# A minibinder for a Nostoc adenylyltransferase domain

An arginine stands on one helix of this target, a positive charge with leucine, valine and isoleucine side chains close by. The protein is an adenylyltransferase AadA C-terminal domain-containing protein from an unclassified Nostoc, and its partner here is a helical minibinder of 75 residues. All structures and binding effects below are computed predictions, not experimental findings.

Target sequence: MLKHRGICLIGLPLENLAFTVDWNLLQRKMKENLNSYWVSWTRAPGKVAYLLTDSGIEWAVLGVLRLFYVLREHEILSKTEAGRYALVHLPSKWHQLIQEAINLREIRHGSSYRSKVSRAVEAVRFLRYVINVCNEQASSRENLDM

Starting binder: MIDLKEVMEELIDIVVKHKKNPSKEKIRKEFEKVLDSKDVKKEDQLKLLSMLAVAGENSPEAKRAFDYLFHYIFH

Computed backbone of the complex, before any changes:
């Protein structure tokens, strides 16, 4: 019998097991992305400056929330759907920013923030919050049933 | 039924084609073209990403394809 154990078969993808998702490996890769790419949105001057723009807010807030969702629910949502999920599952103090990002993606007029600077500062804090939650849940709560 | 192994091999071939002069924008556009032409839904994109993660443990080209697909899906 051949040694049919996932990635151990001479490095070839598993033709017979192509439908089996290796969630441990995939979650590790997603956590690596959170701790490199998304952390850079809280630190790199160009990315932080982009958070002064509507496009930056939409990109960063909803983008990190797509990873938040997939780490919890093992599915990919649209950016708007990920935002709506977060309005149910994240503390209410973030809801103004999350709703702002949803409204920007849906091209709705008006902002709930008095200044682009205060909105960007909130976005940096939000990104840090979400990254921390995802790291804690990936290390501790992956054992939860359903 | 989409043949996800065939899709994965096409994505890896794109990475190989651009190995000498990689361009994130060109590779992203070629990935998008393959995914659209094969009607790869979000559910299947996650499976495809998982398949590339496994293949990437033993193939640098598959690892690079994983990175590009990950960026396409989540960024």
């Amino acid at each position: 019998m051949l040694k049919h154990r996932g990635i151990c078969l001479i490095g070839l993808p598993l033709e017979n097991l192509a439908f089996t998702v290796d969630w441990n490996l995939l979650q590790r890769k997603m956590k690596e992305n959170l701790n490199s790419y998304w952390v850079s949105w809280t630190r790199a001057p160009g990315k932080v400056a982009y958070l002064l723009t509507d496009s930056g807010i939409e990109w960063a807030v909803l983008g990190v929330l797509r990873l938040f969702y997939v780490l919890r629910e093992h599915e990919i949502l649209s950016k708007t759907e990920a935002g709506r999920y977060a309005l149910v599952h994240l503390p209410s103090k973030w809801h103004q920013l999350i709703q702002e990002a949803i409204n920007l993606r849906e091209i709705r007029h008006g902002s709930s923030y008095r200044s682009k600077v205060s909105r960007a500062v909130e976005a940096v804090r939000f990104l840090r919050y979400v990254i921390n939650v995802c790291n804690e849940q990936a290390s501790s709560r992956e054992n939860l049933d359903m | 039924m989409i043949d996800l192994k065939e899709v994965m091999e096409e994505l890896i071939d794109i990475v190989v084609k651009h190995k000498k002069n990689p361009s994130k924008e060109k590779i992203r556009k070629e990935f998008e073209k393959v995914l659209d032409s094969k009607d790869v839904k979000k559910e299947d994109q996650l499976k495809l990403l998982s398949m590339l993660a496994v293949a990437g443990e033993n193939s640098p080209e598959a690892k690079r394809a994983f990175d590009y697909l990950f960026h396409y899906i989540f960024h």

That arginine is the target's R66. Each candidate adds mutations to the parent, the best binder so far, and is compared with it.

## Helix 3 and the neighboring helix 4

If we swap in K42R/L46R, is the binder predicted to hold the target any differently? Yes, it loses much of its hold. The arginines form salt bridges with target E81 and E75, but position 46 gives up leucine's contacts with target W23 and V70, and binder S50 loses its hydrogen bond to the target's D22 backbone. Charge pairing seems a poor trade for that packing.

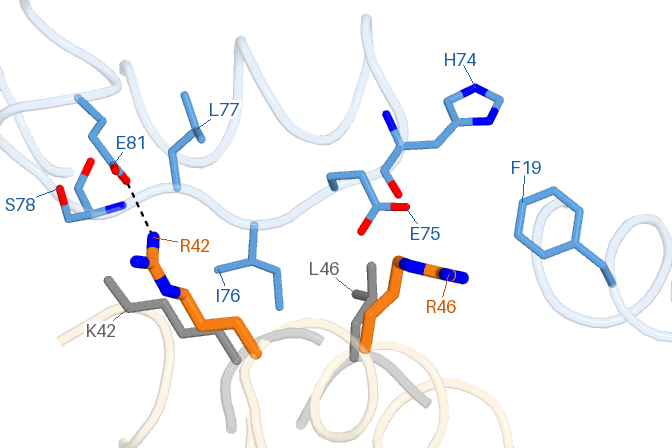
K42R and L46R near target E75, I76 and E81, with old side chains gray, new ones orange and target residues blue. Each close-up shows one of several predicted models, with close polar atoms joined by dashes; the description keeps to bonds found in a majority of the models.

Is predicted binding gained or reduced with L46V/F74D? Reduced. Binder F74 lies against the target's nonpolar M30, L67 and V70. Aspartate instead pairs with target R105 in a shifted pose, while the shorter valine no longer reaches target V70. Both changes plausibly weaken the hydrophobic center.

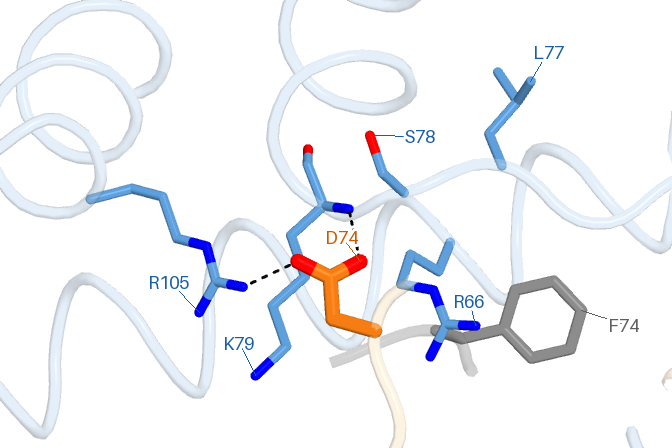
F74D near target K79 and R105, with the parent overlaid on the candidate's pose.

Weaker or stronger in the model: the binder with M1I/F66Q? Much weaker, with no reliable placement on the target. In the parent, binder M1 touches target F19, and binder F66 rests against target L26 and K29. Polar glutamine may replace that ring poorly, though either mutation could be responsible.

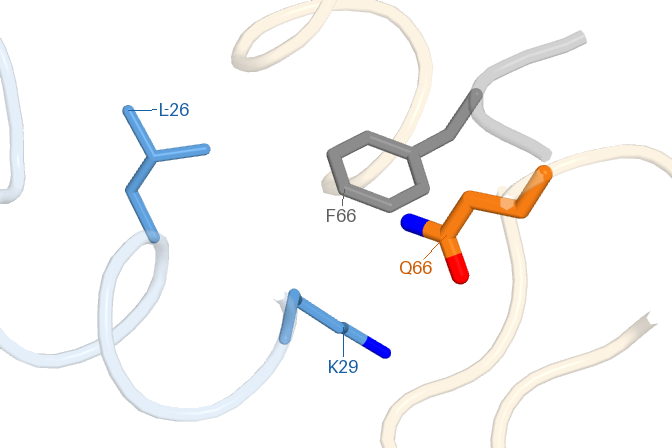
F66Q near target L26 and K29, overlaid on the parent's pose.

Does S50E/F74H change the predicted grip? Yes, it loosens greatly, and the model finds no convincing complex. Glutamate may crowd the spot where the binder's small S50 bonds to the target's D22 backbone, and histidine brings polarity to the greasy surface around target L67.

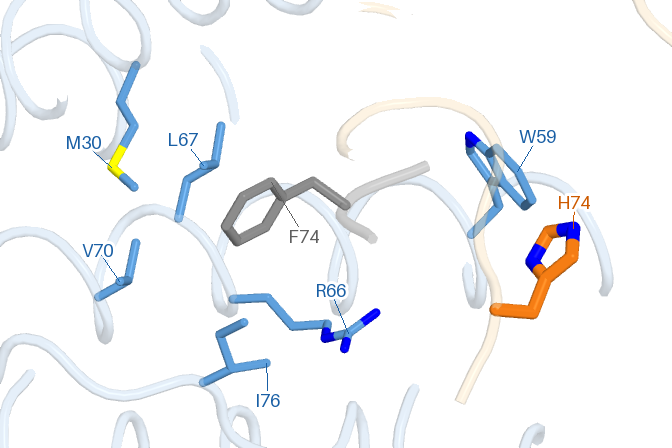
F74H near target M30, L67 and V70, overlaid on the parent's pose.

Does K47Y/L49A raise or lower expected binding? It lowers it sharply, leaving the pose uncertain. Binder K47 only grazes target V21, whereas binder L49 leans on target L26. Alanine probably leaves a gap there, and the bulky tyrosine may add its own cost.

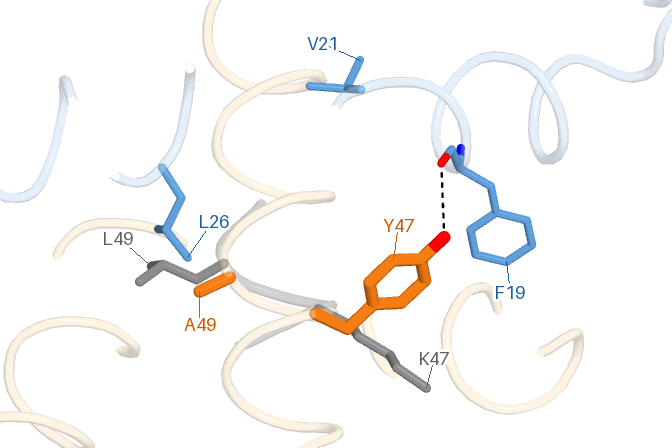
K47Y and L49A near target F19, V21 and L26.

Is the binder with K42Q/E57R predicted to be weaker or stronger? Weaker. Glutamine removes the positive charge near target R66 and still touches target I76, while arginine, like the glutamate before it, just brushes target L25. Binder L46, however, loses target W23 and V70. Removing the charge is not enough in this pairing.

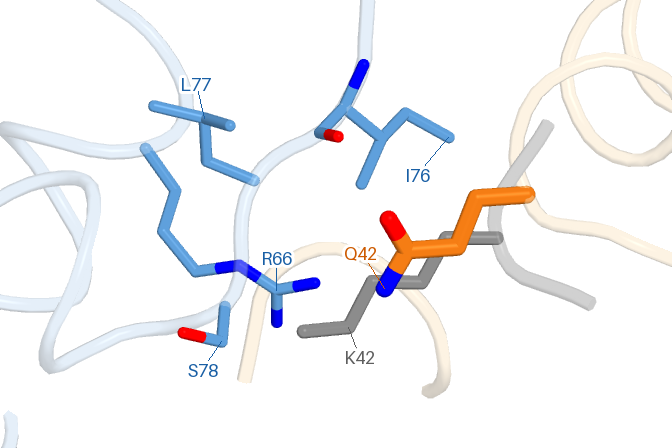
K42Q near target R66 and I76.

With M51Y/F70H swapped in, does the modelled hold change? Yes, it slips. Tyrosine loses methionine's contact with target A18. Histidine keeps target N33 but drops M30 and L67, and the pose shifts. The lost nonpolar contacts may contribute, though the two mutations cannot be separated.

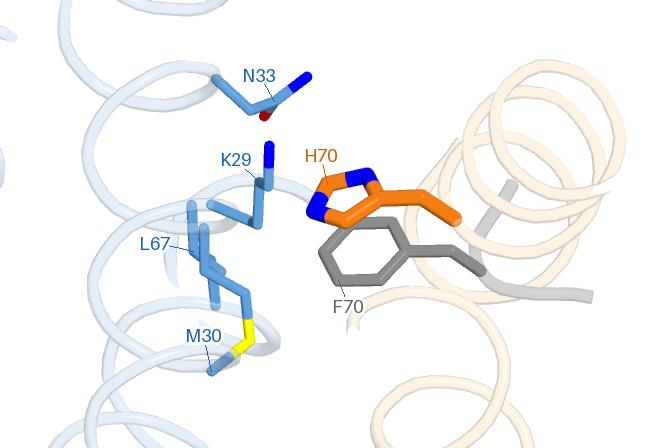
F70H near target M30, N33 and L67.

## The binder's C-terminal end

Is computed binding gained or reduced with I73V/H75L? Reduced. Valine keeps the backbone hydrogen bond to target R66 and the contact with target I76, and leucine meets target Y37, W38 and W59, as histidine does. Binder L49 loses target L26, but contacts at the mutated positions do not explain the decline.

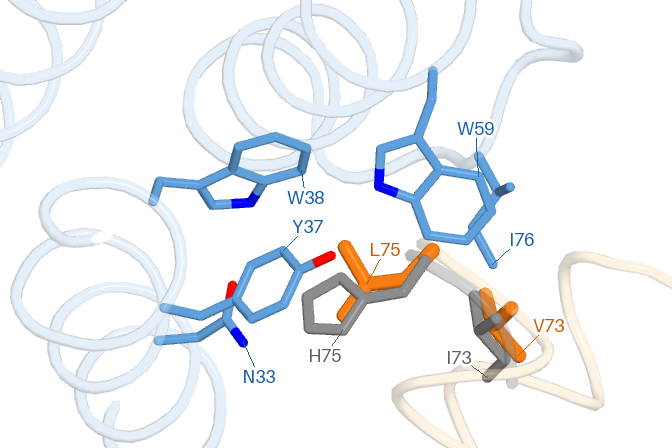
I73V and H75L near target Y37, W38, W59 and I76.

Weaker or stronger, by prediction, with S50V/H75M? Weaker. Valine has no hydroxyl, and the hydrogen bond to the target's D22 backbone disappears. Methionine touches target Y37 and W59 but misses W38. The pose also moves, taking binder F74 off target M30, so new nonpolar side chains apparently fail to replace the old fit.

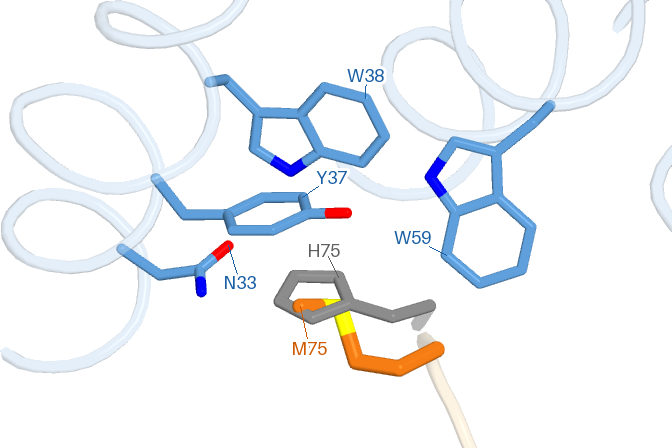
H75M near target Y37, W38 and W59.

If we introduce E57D/I73D, is the binder expected to hold on differently? Yes, less well. The aspartates form salt bridges with target K29 and R105. In the shifted pose, though, position 73 loses its backbone bond to target R66, and binder L46 and L49 lose target V70 and L26. Again, salt bridges seem not to repay lost packing.

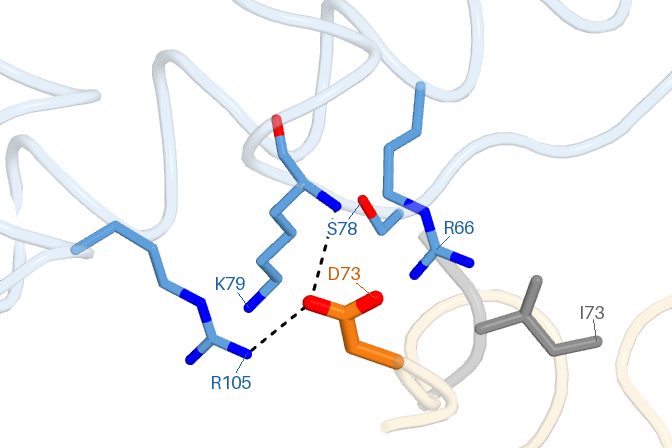
I73D near target R66, K79 and R105, with the parent overlaid on the candidate's pose.

Is predicted binding gained or reduced with M1H/F74Y? Greatly reduced, with no dependable pose. Histidine replaces the methionine beside target F19. Tyrosine adds only a hydroxyl to binder F74, but there may be no room or bonding partner for it among target M30, L67 and V70.

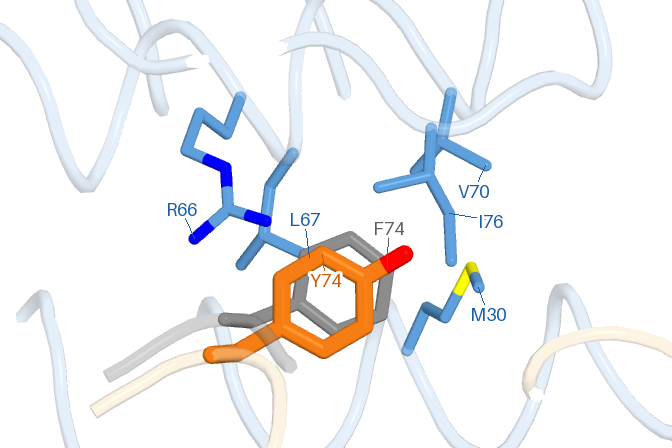
F74Y near target M30, R66, L67 and V70.

## Around target R66 and F19

Weaker or stronger in the model: the binder with K42L/F70L? Stronger, and this candidate becomes the parent. Leucine 42 keeps the contact with target I76 without putting a positive charge beside target R66, which looks like a better chemical match. Leucine 70 retains target N33 but loses M30 and L67. Nearby, binder H71 meets target Y37, binder H75 hydrogen-bonds to it, and binder F74 reaches target R66. Either mutation could contribute to the gain.

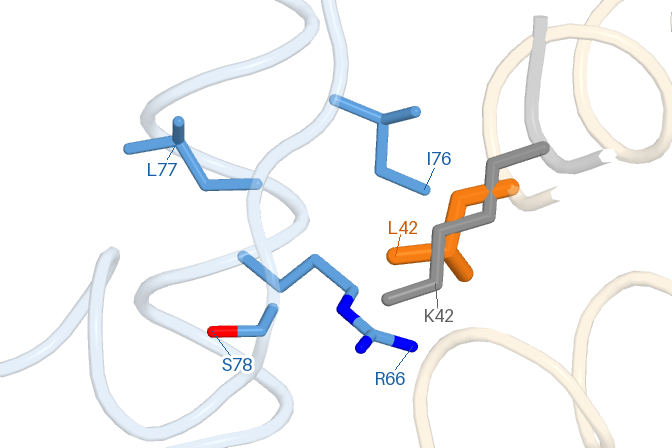
K42L near target R66 and I76.

Does swapping in K5A/M51F alter the predicted hold? Not really, and the parent stays. Neither old side chain has a steady contact in this parent. Alanine now touches target L14, and phenylalanine target L17 and A18, while binder K47 loses target F19. The changes may simply offset each other.

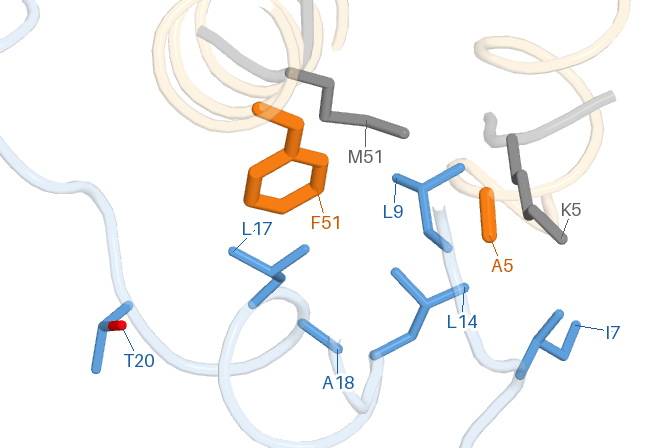
K5A and M51F near target L14, L17 and A18.

Is expected binding gained or reduced with L42K/I73L? Reduced by a wide margin. Lysine still touches target I76, and leucine 73 preserves the backbone bond to target R66. The contacts offer little explanation, although a charge is back in a region that already has one.

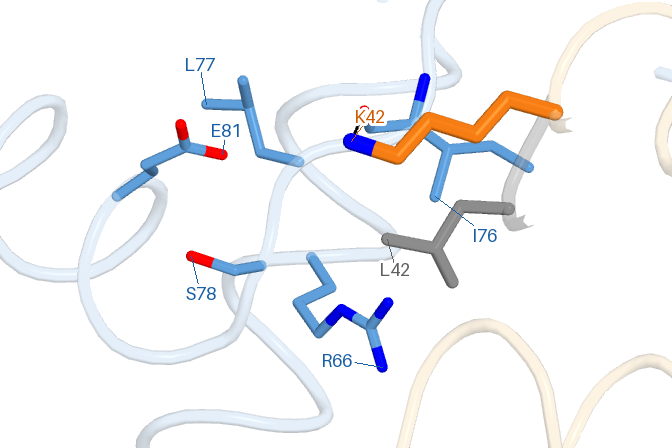
L42K, from the L42K/I73L candidate, near target R66 and I76.

Does the binder with E6A/L42K come out weaker or stronger? Much weaker, the model predicts. Position 6 has no steady target contact before or after. Lysine 42 again sits close to target R66, and binder L46, L49 and E57 lose target V70, L26 and L25. Repulsion that unsettles helix 3 is a reasonable inference.

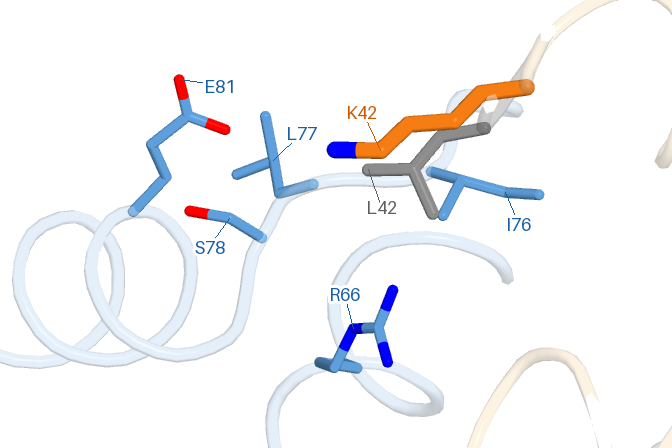
L42K, from the E6A/L42K candidate, near target R66, I76 and E81.

If we swap in L42K/M51D, does the computed grip differ? Yes, it is far looser. Aspartate only skims target L17, lysine again approaches target R66, and the pose shifts, parting binder L46 and L49 from target V70 and L26. The same large loss with three different companion mutations points to lysine 42 as the likely cause.

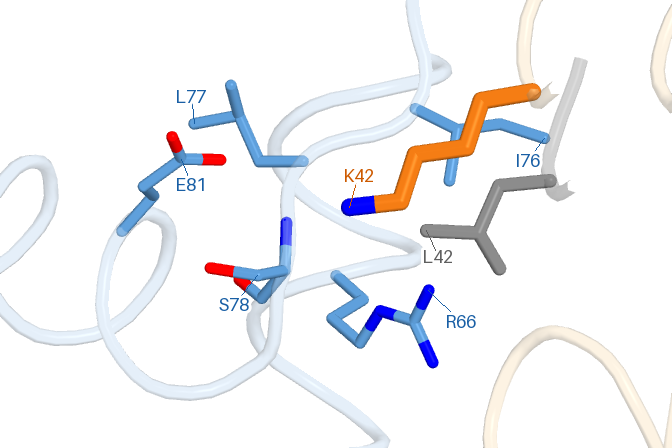
L42K, from the L42K/M51D candidate, near target R66, I76 and S78.

Is modelled binding gained or reduced with L70F/F74H? Sharply reduced, and no trustworthy pose emerges. Restoring phenylalanine beside target N33 does not make up for replacing the ring that contacts target M30, R66, L67 and V70. As before, histidine appears too polar for position 74.

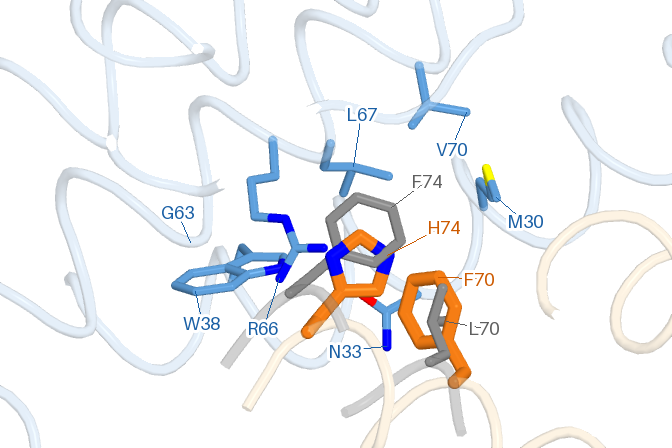
L70F and F74H near target M30, N33, L67 and V70.

Weaker or stronger, by prediction, with E9Q/M51F? Stronger, and both mutations pass into the new parent. Neither old residue has a steady contact. Glutamine lightly brushes target I7, C8 and L14, phenylalanine settles against target F19 and T20, and binder L46 gains target L26. The meeting of aromatic rings may help, but M51F brings no gain alongside K5A, so it cannot take sole credit.

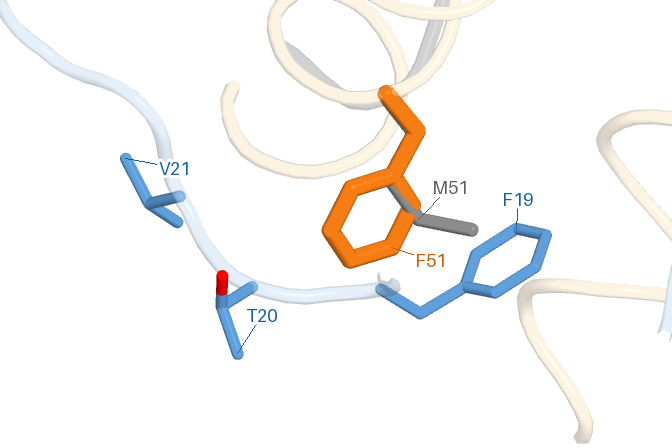
M51F near target F19, T20 and V21, with the parent overlaid on the candidate's pose.

With M1H/L70F, is the binder predicted to hold on any differently? Yes, it loses hold. Histidine grazes target L14, where methionine has no steady contact. Phenylalanine regains target M30 and L67, and binder H75 picks up target W38. These added contacts do not explain the loss, and they show that touching more of the target need not improve a design.

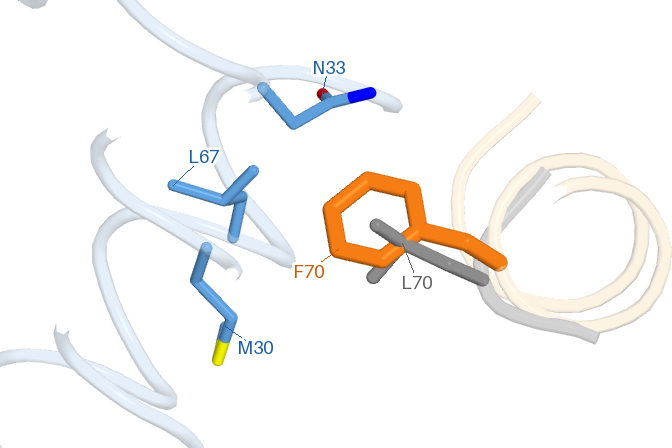
L70F near target M30, N33 and L67.

## What this target wants

The best design carries E9Q/K42L/M51F/F70L. It is predicted to bind far better than the starting binder, with a confidently modelled interface.

Final binder: MIDLKEVMQELIDIVVKHKKNPSKEKIRKEFEKVLDSKDVKLEDQLKLLSFLAVAGENSPEAKRAFDYLLHYIFH

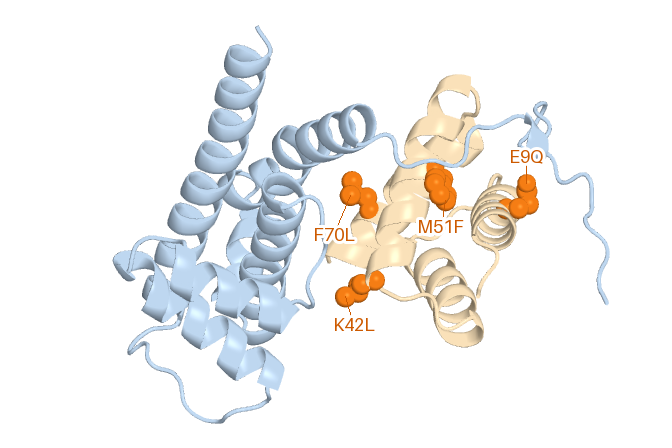
The final complex, with the target pale blue, the binder pale orange and side chains that differ from the start as orange spheres.

The predictions favor a hydrophobic center on helices 3 and 4. Binder L46, L49 and F66 gather around target L26, and binder F74 covers target M30, R66, L67 and V70. Every candidate replacing F74 fares worse, even with tyrosine, though each carries a second mutation. At binder position 42, the evidence favors leucine against target I76, where neither lysine, arginine nor glutamine does as well in the pairings tried.

Around that center, the predictions favor keeping a small hydrogen-bonding serine at binder position 50 for the target's D22 backbone, isoleucine at 73 with its backbone bond to target R66, and histidine at 75 against target W59. Leucine at 70, phenylalanine at 51 and glutamine at 9 belong to the best combination, although their individual contributions are unresolved.

The changes to avoid, by these predictions, are a positive charge near target R66, polar or smaller replacements in the hydrophobic center, and salt bridges bought at the expense of nonpolar packing.